Editing a nanobody against an SRPBCC family protein

The binder covers a largely hydrophobic surface of helix, loop and strand on its target, an SRPBCC family protein from Streptomycetaceae. All structures and outcomes here are computed, and none comes from an experiment.

Target: MTSSRHTLTRSVVLPAAPADVWSAIGDFHGLGDWHPYVPPSTTDAEDDGIRVFTVEGKVVAREKLLAPVLGVEDHAAYTYTVLDPMLPIADYVATLAVRPHAEGSEVVWSARYESTEEAAAQVEAVFGDGTYGTGLAALQAKFG

Starting nanobody: EVQLVESGGGLVQAGGSLRLSCVASGIISFGTPLAWYRQPPGNERDWVATIWLGLTFYADSVKGRFTVSRDNAKNTLYLQMNSLEPEDTATYYCWDSKNEIWGQGTLVTVSS

The predicted pose of the binder on its target:
């Protein structure tokens, strides 16, 4: 099957200022502090830009920070990749961002990657709904 | 080396139920997403359901009717299919995303 480029996006509008939202979510190593289904991460012993997730004593995800916080005025973001992905994807690059919105802030969690169409449907469900969607819903409950 | 064997397919009337099993011959990590796909006759393979880290995910067409589960002790993935409709007719495959392998498939035929 032929691989092609795909994008993934989930977003939410929050009635809170961008700086307040970023204070809650902007720590790359702090995803587990606010995401309801993500355990606390550890930092890789040899690369402090890698967050490591473990469930029941087994590593289930390793993600590397590619671009640190890019804050200009009320915009902020970080970009990361997934190492040794558990799905058949390549060049997966994700961005968690907050920006101003008329009603407060918009948080956008997005990614681009290469995969077959079969794998892309699974990525939408697992990463899109399972990780991005549940995390953003938790932010809506927290700030809303 | 992991091998996957699906079973439980057959002929069933609309409104009926069927439970598919997929037995793995090797160790499958708890962190590995496992999935069901189906291929209707003459069509491309479609994603049906995934289980990962105890979480379940479903295609819109099967939500509320199908349930995916796994028994780690038996190395087995299940798909409980309720309220079956003729459009559910397909060969169902289990898929191990980490090893990128498919089972042989099990045919489900739903008659009116």
């Amino acid at each position: 099957m032929t691989s092609s480029r795909h994008t993934l996006t989930r977003s939410v509008v929050l009635p809170a200022a961008p700086a307040d939202v970023w204070s809650a979510i902007g720590d790359f190593h702090g995803l587990g502090d606010w995401h309801p289904y993500v355990p606390p991460s550890t930092t890789d012993a040899e690369d402090d830009g890698i967050r490591v997730f473990t469930v029941e004593g087994k590593v289930v995800a390793r993600e590397k920070l590619l671009a640190p916080v890019l804050g200009v005025e009320d915009h902020a973001a970080y970009t990361y990749t997934v190492l040794d992905p558990m799905l058949p994807i390549a060049d997966y690059v994700a961005t968690l961002a907050v920006r101003p919105h008329a009603e407060g802030s918009e948080v956008v969690w997005s990614a681009r990657y290469e995969s077959t169409e079969e794998a892309a449907a699974q990525v939408e469900a697992v990463f899109g709904d399972g990780t991005y969607g549940t995390g953003l819903a938790a932010l809506q409950a927290k700030f809303g | 080396e992991v091998q996957l064997v699906e079973s439980g397919g057959g002929l069933v009337q609309a409104g009926g139920s069927l439970r598919l099993s997929c037995v793995a011959s090797g160790i499958i990590s708890f962190g590995t997403p496992l999935a069901w796909y189906r291929q209707p006759p003459g069509n491309e393979r479609d994603w049906v359901a995934t289980i990962w880290l105890g979480l379940t995910f479903y295609a819109d067409s099967v939500k509320g009717r199908f349930t995916v589960s796994r028994d780690n002790a038996k190395n087995t993935l299940y798909l409980q299919m309720n309220s079956l409709e003729p459009e559910d007719t397909a060969t169902y495959y289990c898929w191990d995303s980490k090893n990128e392998i498919w089972g042989q498939g099990t045919l489900v035929t739903v008659s009116s």

Numbering is sequential along each chain. Residues belong to the binder unless marked as the target's. Each mutant is built on, and compared with, the reference: the best design so far.

1. Q: What is the predicted effect of F57R+S97T on binding? A: Decline. In the reference, CDR2's F57 lies against target A125, V126 and G130, while CDR3's S97 touches target P88 and hydrogen-bonds to the target's M86 backbone. The mutant has no reliable placement. A charge on that nonpolar patch may be costly, but the edits are not separated.

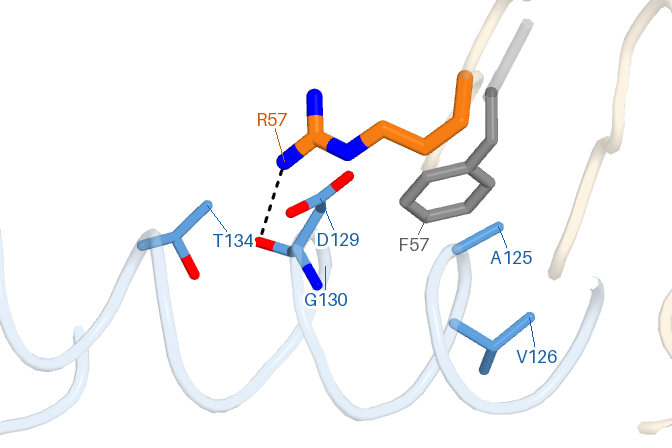
F57R beside target A125, V126 and G130, with the old side chain gray, the new one orange and target residues blue. Here and below, any dashes link polar atoms that lie close in one sampled model; the text follows the consensus of the predictions, so the two can differ.

2. Q: Would L55R be expected to bind more weakly than the reference, or more strongly? A: Much more strongly. In CDR2, L55 makes no lasting contact, whereas arginine reaches target Y37 and G130 and hydrogen-bonds to the latter's backbone. Its long polar side chain seems to supply an anchor, although Y37 and S97 lose their bonds to the target backbone. This becomes the reference.

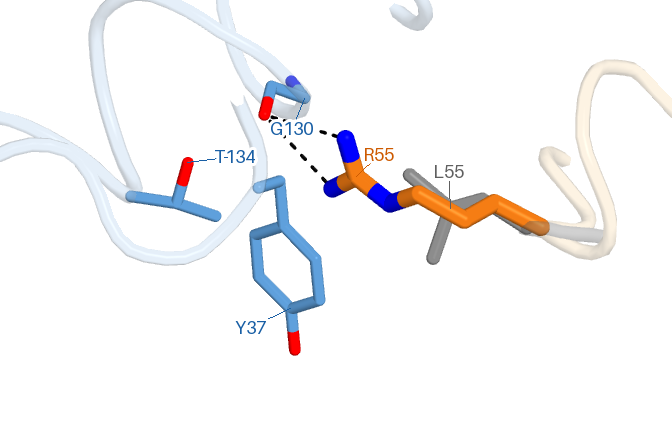
L55R with target Y37, G130 and T134.

3. Q: Is S29D+P33V predicted to bind worse than the reference? A: No, better. In CDR1, valine keeps proline's contacts with target M86 and L87. S29 has no steady partner, while aspartate grazes target K58, perhaps helped by their opposite charges. Either edit could explain the gain, and both carry forward.

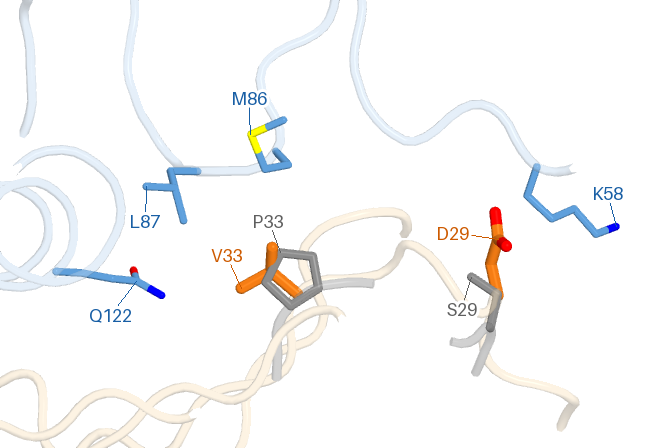
S29D+P33V with target K58, M86 and L87.

4. Q: What does F30V+R55Q do to modelled binding? A: Little. Valine in CDR1 keeps phenylalanine's contacts with target V55 and E56 and adds target K58. Glutamine loses arginine's hydrogen bond and only brushes target Y37 and G130, while W52 regains target V126. These shifts may offset one another. The reference stays.

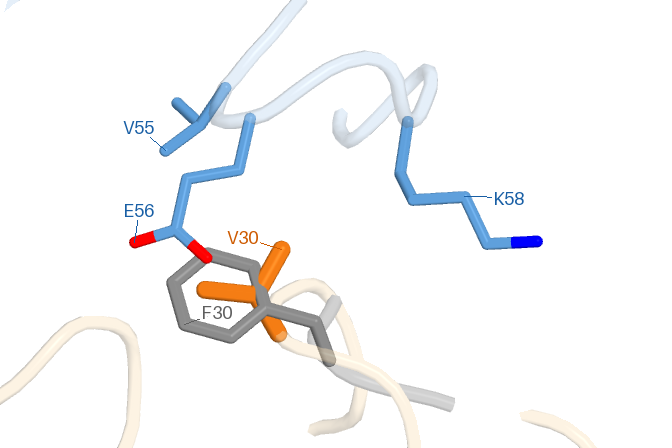
F30V with target V55, E56 and K58.

5. Q: Should we expect weaker or stronger binding from R55M+S97I? A: Much weaker. No dependable complex emerges. Methionine cannot reproduce R55's side-chain hydrogen bond to target G130, and branched isoleucine may crowd the spot where S97 meets target M86. Either could matter.

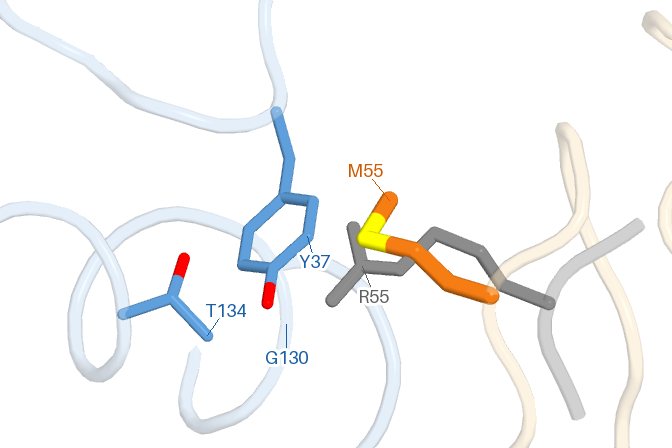
R55M with target Y37, G130 and T134.

6. Q: Is S97G a worse binder in the prediction? A: No, the two are comparable. Glycine retains only a faint touch of serine's contact with target M86, and neighboring K98 now meets that residue. The serine side chain appears dispensable here. The reference is unchanged.

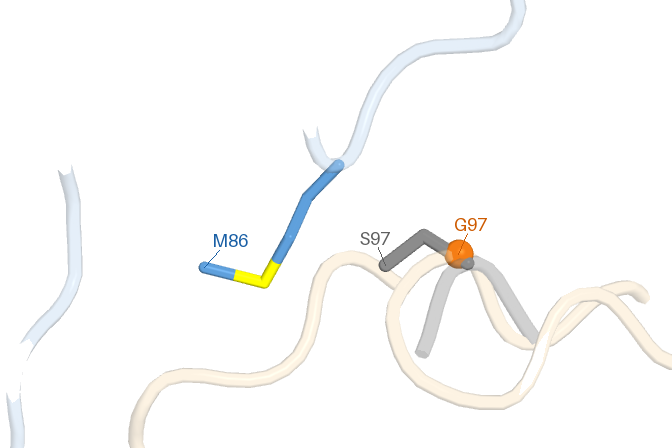
S97G beside target M86.

7. Q: How would you sum up the computed effect of L53S+R55L? A: A steep decline. The mutant cannot be placed with confidence. Serine removes the CDR2 leucine that rests on target V60, and R55L undoes the helpful edit that reaches target G130. That reversal plausibly contributes, so serine's own cost is unknown.

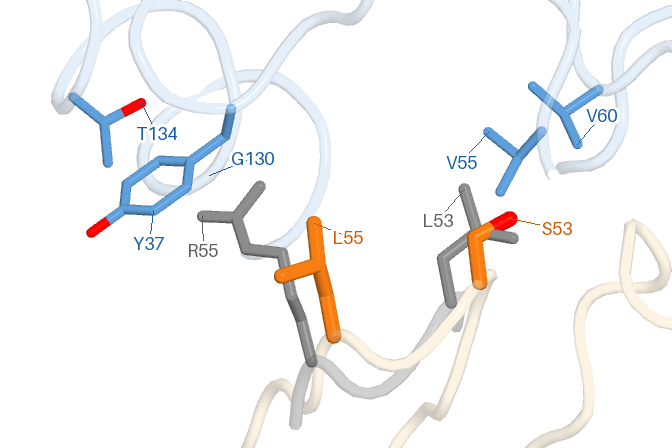
L53S+R55L with target Y37, V55, V60 and G130.

8. Q: Would F57S+W95I bind more weakly or more strongly, as modelled? A: More weakly. F57's spread over target A125, V126 and G130 shrinks to a slight touch on the first. In CDR3, isoleucine loses tryptophan's hold on target L87 and P88. New framework contacts with target E118 and Q122 apparently cannot make up for the two missing aromatics.

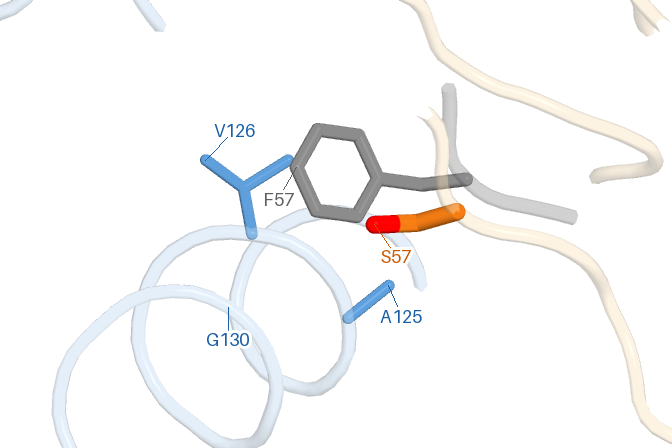
F57S with target A125, V126 and G130.

9. Q: Is V33I+T50Y expected to bind worse? A: Yes, far worse. It yields no trustworthy binding position. V33 sits against target M86 and L87, while CDR2's T50 hydrogen-bonds to target Q122 and touches target V126. Both edits add bulk, so crowding is a reasonable guess, especially from tyrosine.

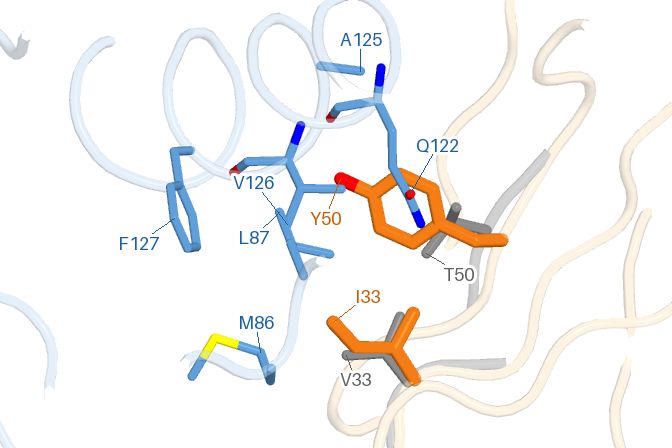
V33I+T50Y laid onto the earlier design's pose, with target M86, L87, Q122 and V126.

10. Q: In brief, what is the predicted result of R55K+S97R? A: A large decline. The placement is again uncertain. Lysine keeps the charge near target Y37 and G130 but lacks arginine's flat, hydrogen-bonding tip. At 97, a long charged chain may fit poorly beside nonpolar target M86. Neither effect is isolated.

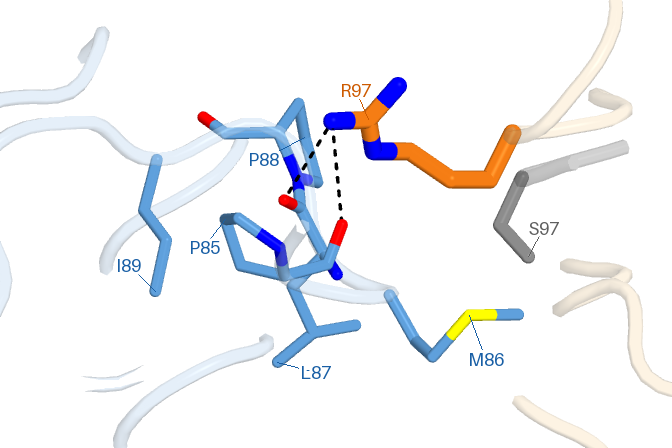
S97R with target P85, M86, L87 and P88.

11. Q: Is the forecast for T32S+K98R weaker binding or stronger? A: Stronger. Neither old residue has a steady contact. CDR3's new arginine lies against target M86 and hydrogen-bonds to the target's V59 backbone, while CDR1's new serine skims target M86. S97 also recovers its backbone bond. The contacts suggest arginine matters more, without proving it. Both edits join the reference.

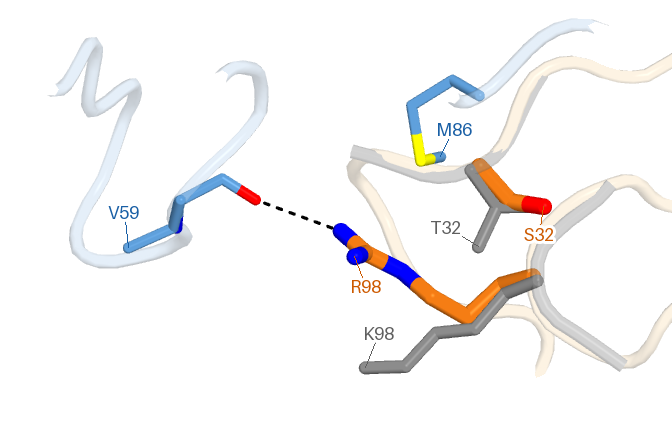
T32S+K98R with target V59 and M86.

12. Q: Does L53F+R55L bind worse in the model? A: Yes, much worse. No convincing complex forms. Phenylalanine may be too large for leucine's place against target V55 and V60. However, this mutant shares with mutant 7 the loss of R55's reach to target G130, which could explain both results.

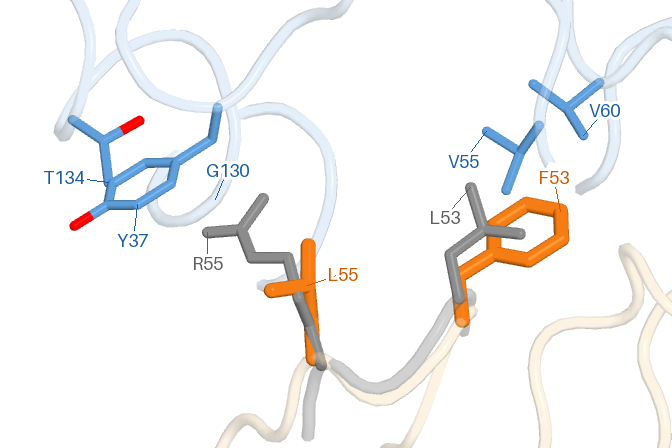
L53F+R55L with target Y37, V55, V60 and G130.

13. Q: What verdict describes the predicted effect of D29Y+G31S? A: Decline. Tyrosine loses aspartate's charge and its contact with target K58. Serine, like the CDR1 glycine it replaces, only grazes target V60 and M86, and adds a light touch on target V59. S97's backbone bond disappears. Lost charge attraction or an altered loop shape might be responsible.

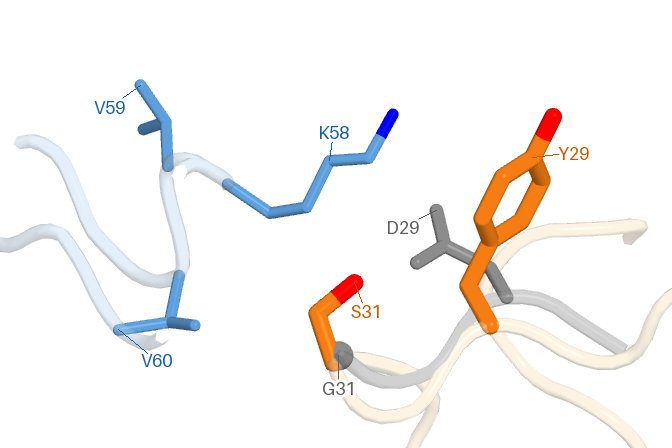
D29Y+G31S with target K58, V59 and V60.

14. Q: Would R55Q+R98K be predicted to bind more weakly or more strongly? A: Far more weakly. Glutamine keeps just a trace of contact with target Y37, and lysine stays on target M86, but the bonds to the target's G130 and V59 backbones both vanish. Since R55Q is tolerated in mutant 4, the drop may reflect R98K, the combination or the different background.

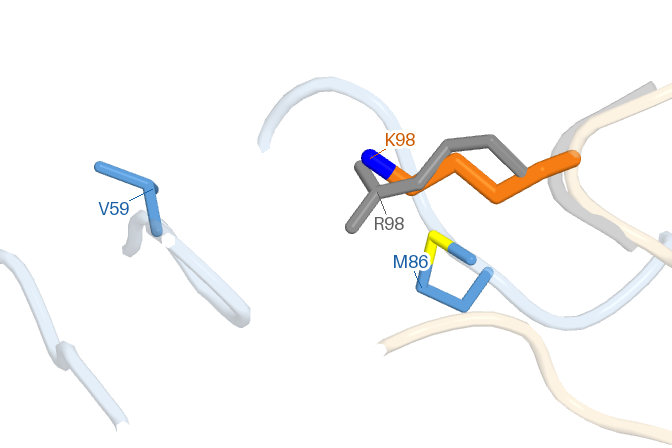
R98K with target V59 and M86.

15. Q: Is F30V alone computed to be worse at binding? A: No, it is about equal. Valine trades phenylalanine's contacts with target V55 and E56 for one with target K58. As mutant 4 also suggests, this position does not seem to need a ring. The reference keeps F30.

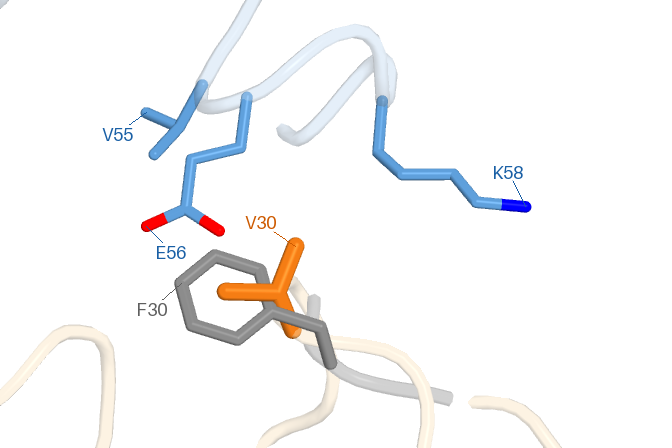
F30V with target V55, E56 and K58.

16. Q: In short, how does W52F+R98G affect expected binding? A: It falls sharply. Phenylalanine in CDR2 loses tryptophan's contact with target V126, and glycine gives up arginine's contacts with target V59 and M86. S97's backbone bond goes too. Both smaller residues probably leave gaps, though their separate costs are unknown.

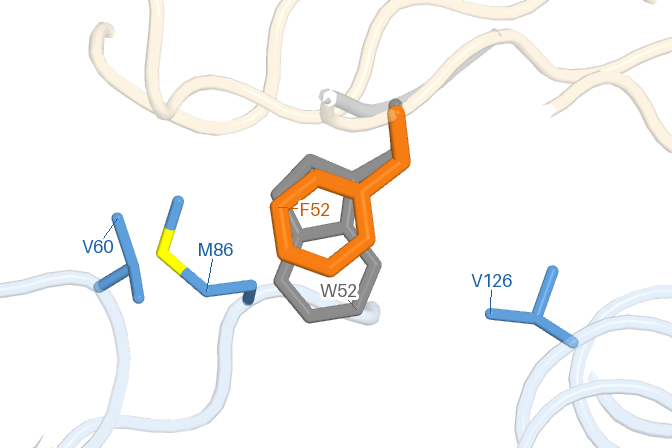
W52F with target V60, M86 and V126.

The best design overall is mutant 11, which carries S29D+T32S+P33V+L55R+K98R. Its modelled interface is confident, and it is predicted to bind far better than the start.

Final nanobody: EVQLVESGGGLVQAGGSLRLSCVASGIIDFGSVLAWYRQPPGNERDWVATIWLGRTFYADSVKGRFTVSRDNAKNTLYLQMNSLEPEDTATYYCWDSRNEIWGQGTLVTVSS

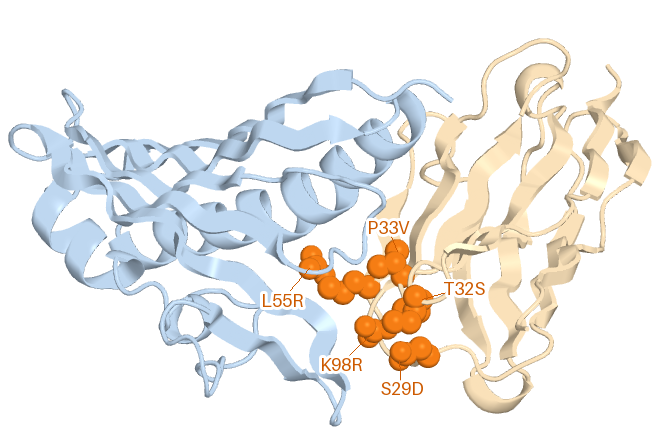
The final complex, with the target pale blue, the binder pale orange and the side chains that differ from the start as orange spheres.

What does this target want from a binder? The predictions favor a hydrophobic center with arginines that reach the target backbone. R55, bonding to target G130, has the clearest support, although glutamine is tolerated there in one pairing. R98, bonding to target V59, is supported only by paired edits.

Along the target helix, the favored design keeps aromatic W47, W52 and F57 over target A121, A125 and V126, with Y37 and compact T50 hydrogen-bonding to target Q122. Hydrophobic V33 and W95 cover the target's M86–P88 loop, L53 meets target V55 and V60, and acidic D29 sits by target K58. Position 30 accepts phenylalanine or valine, and 97 accepts serine or glycine.

The predictions argue against removing the arginines, shrinking the aromatics at 52, 57 and 95, or adding bulk at 50 and 97. Most of these cautions come from paired edits, so they are less certain for any single position.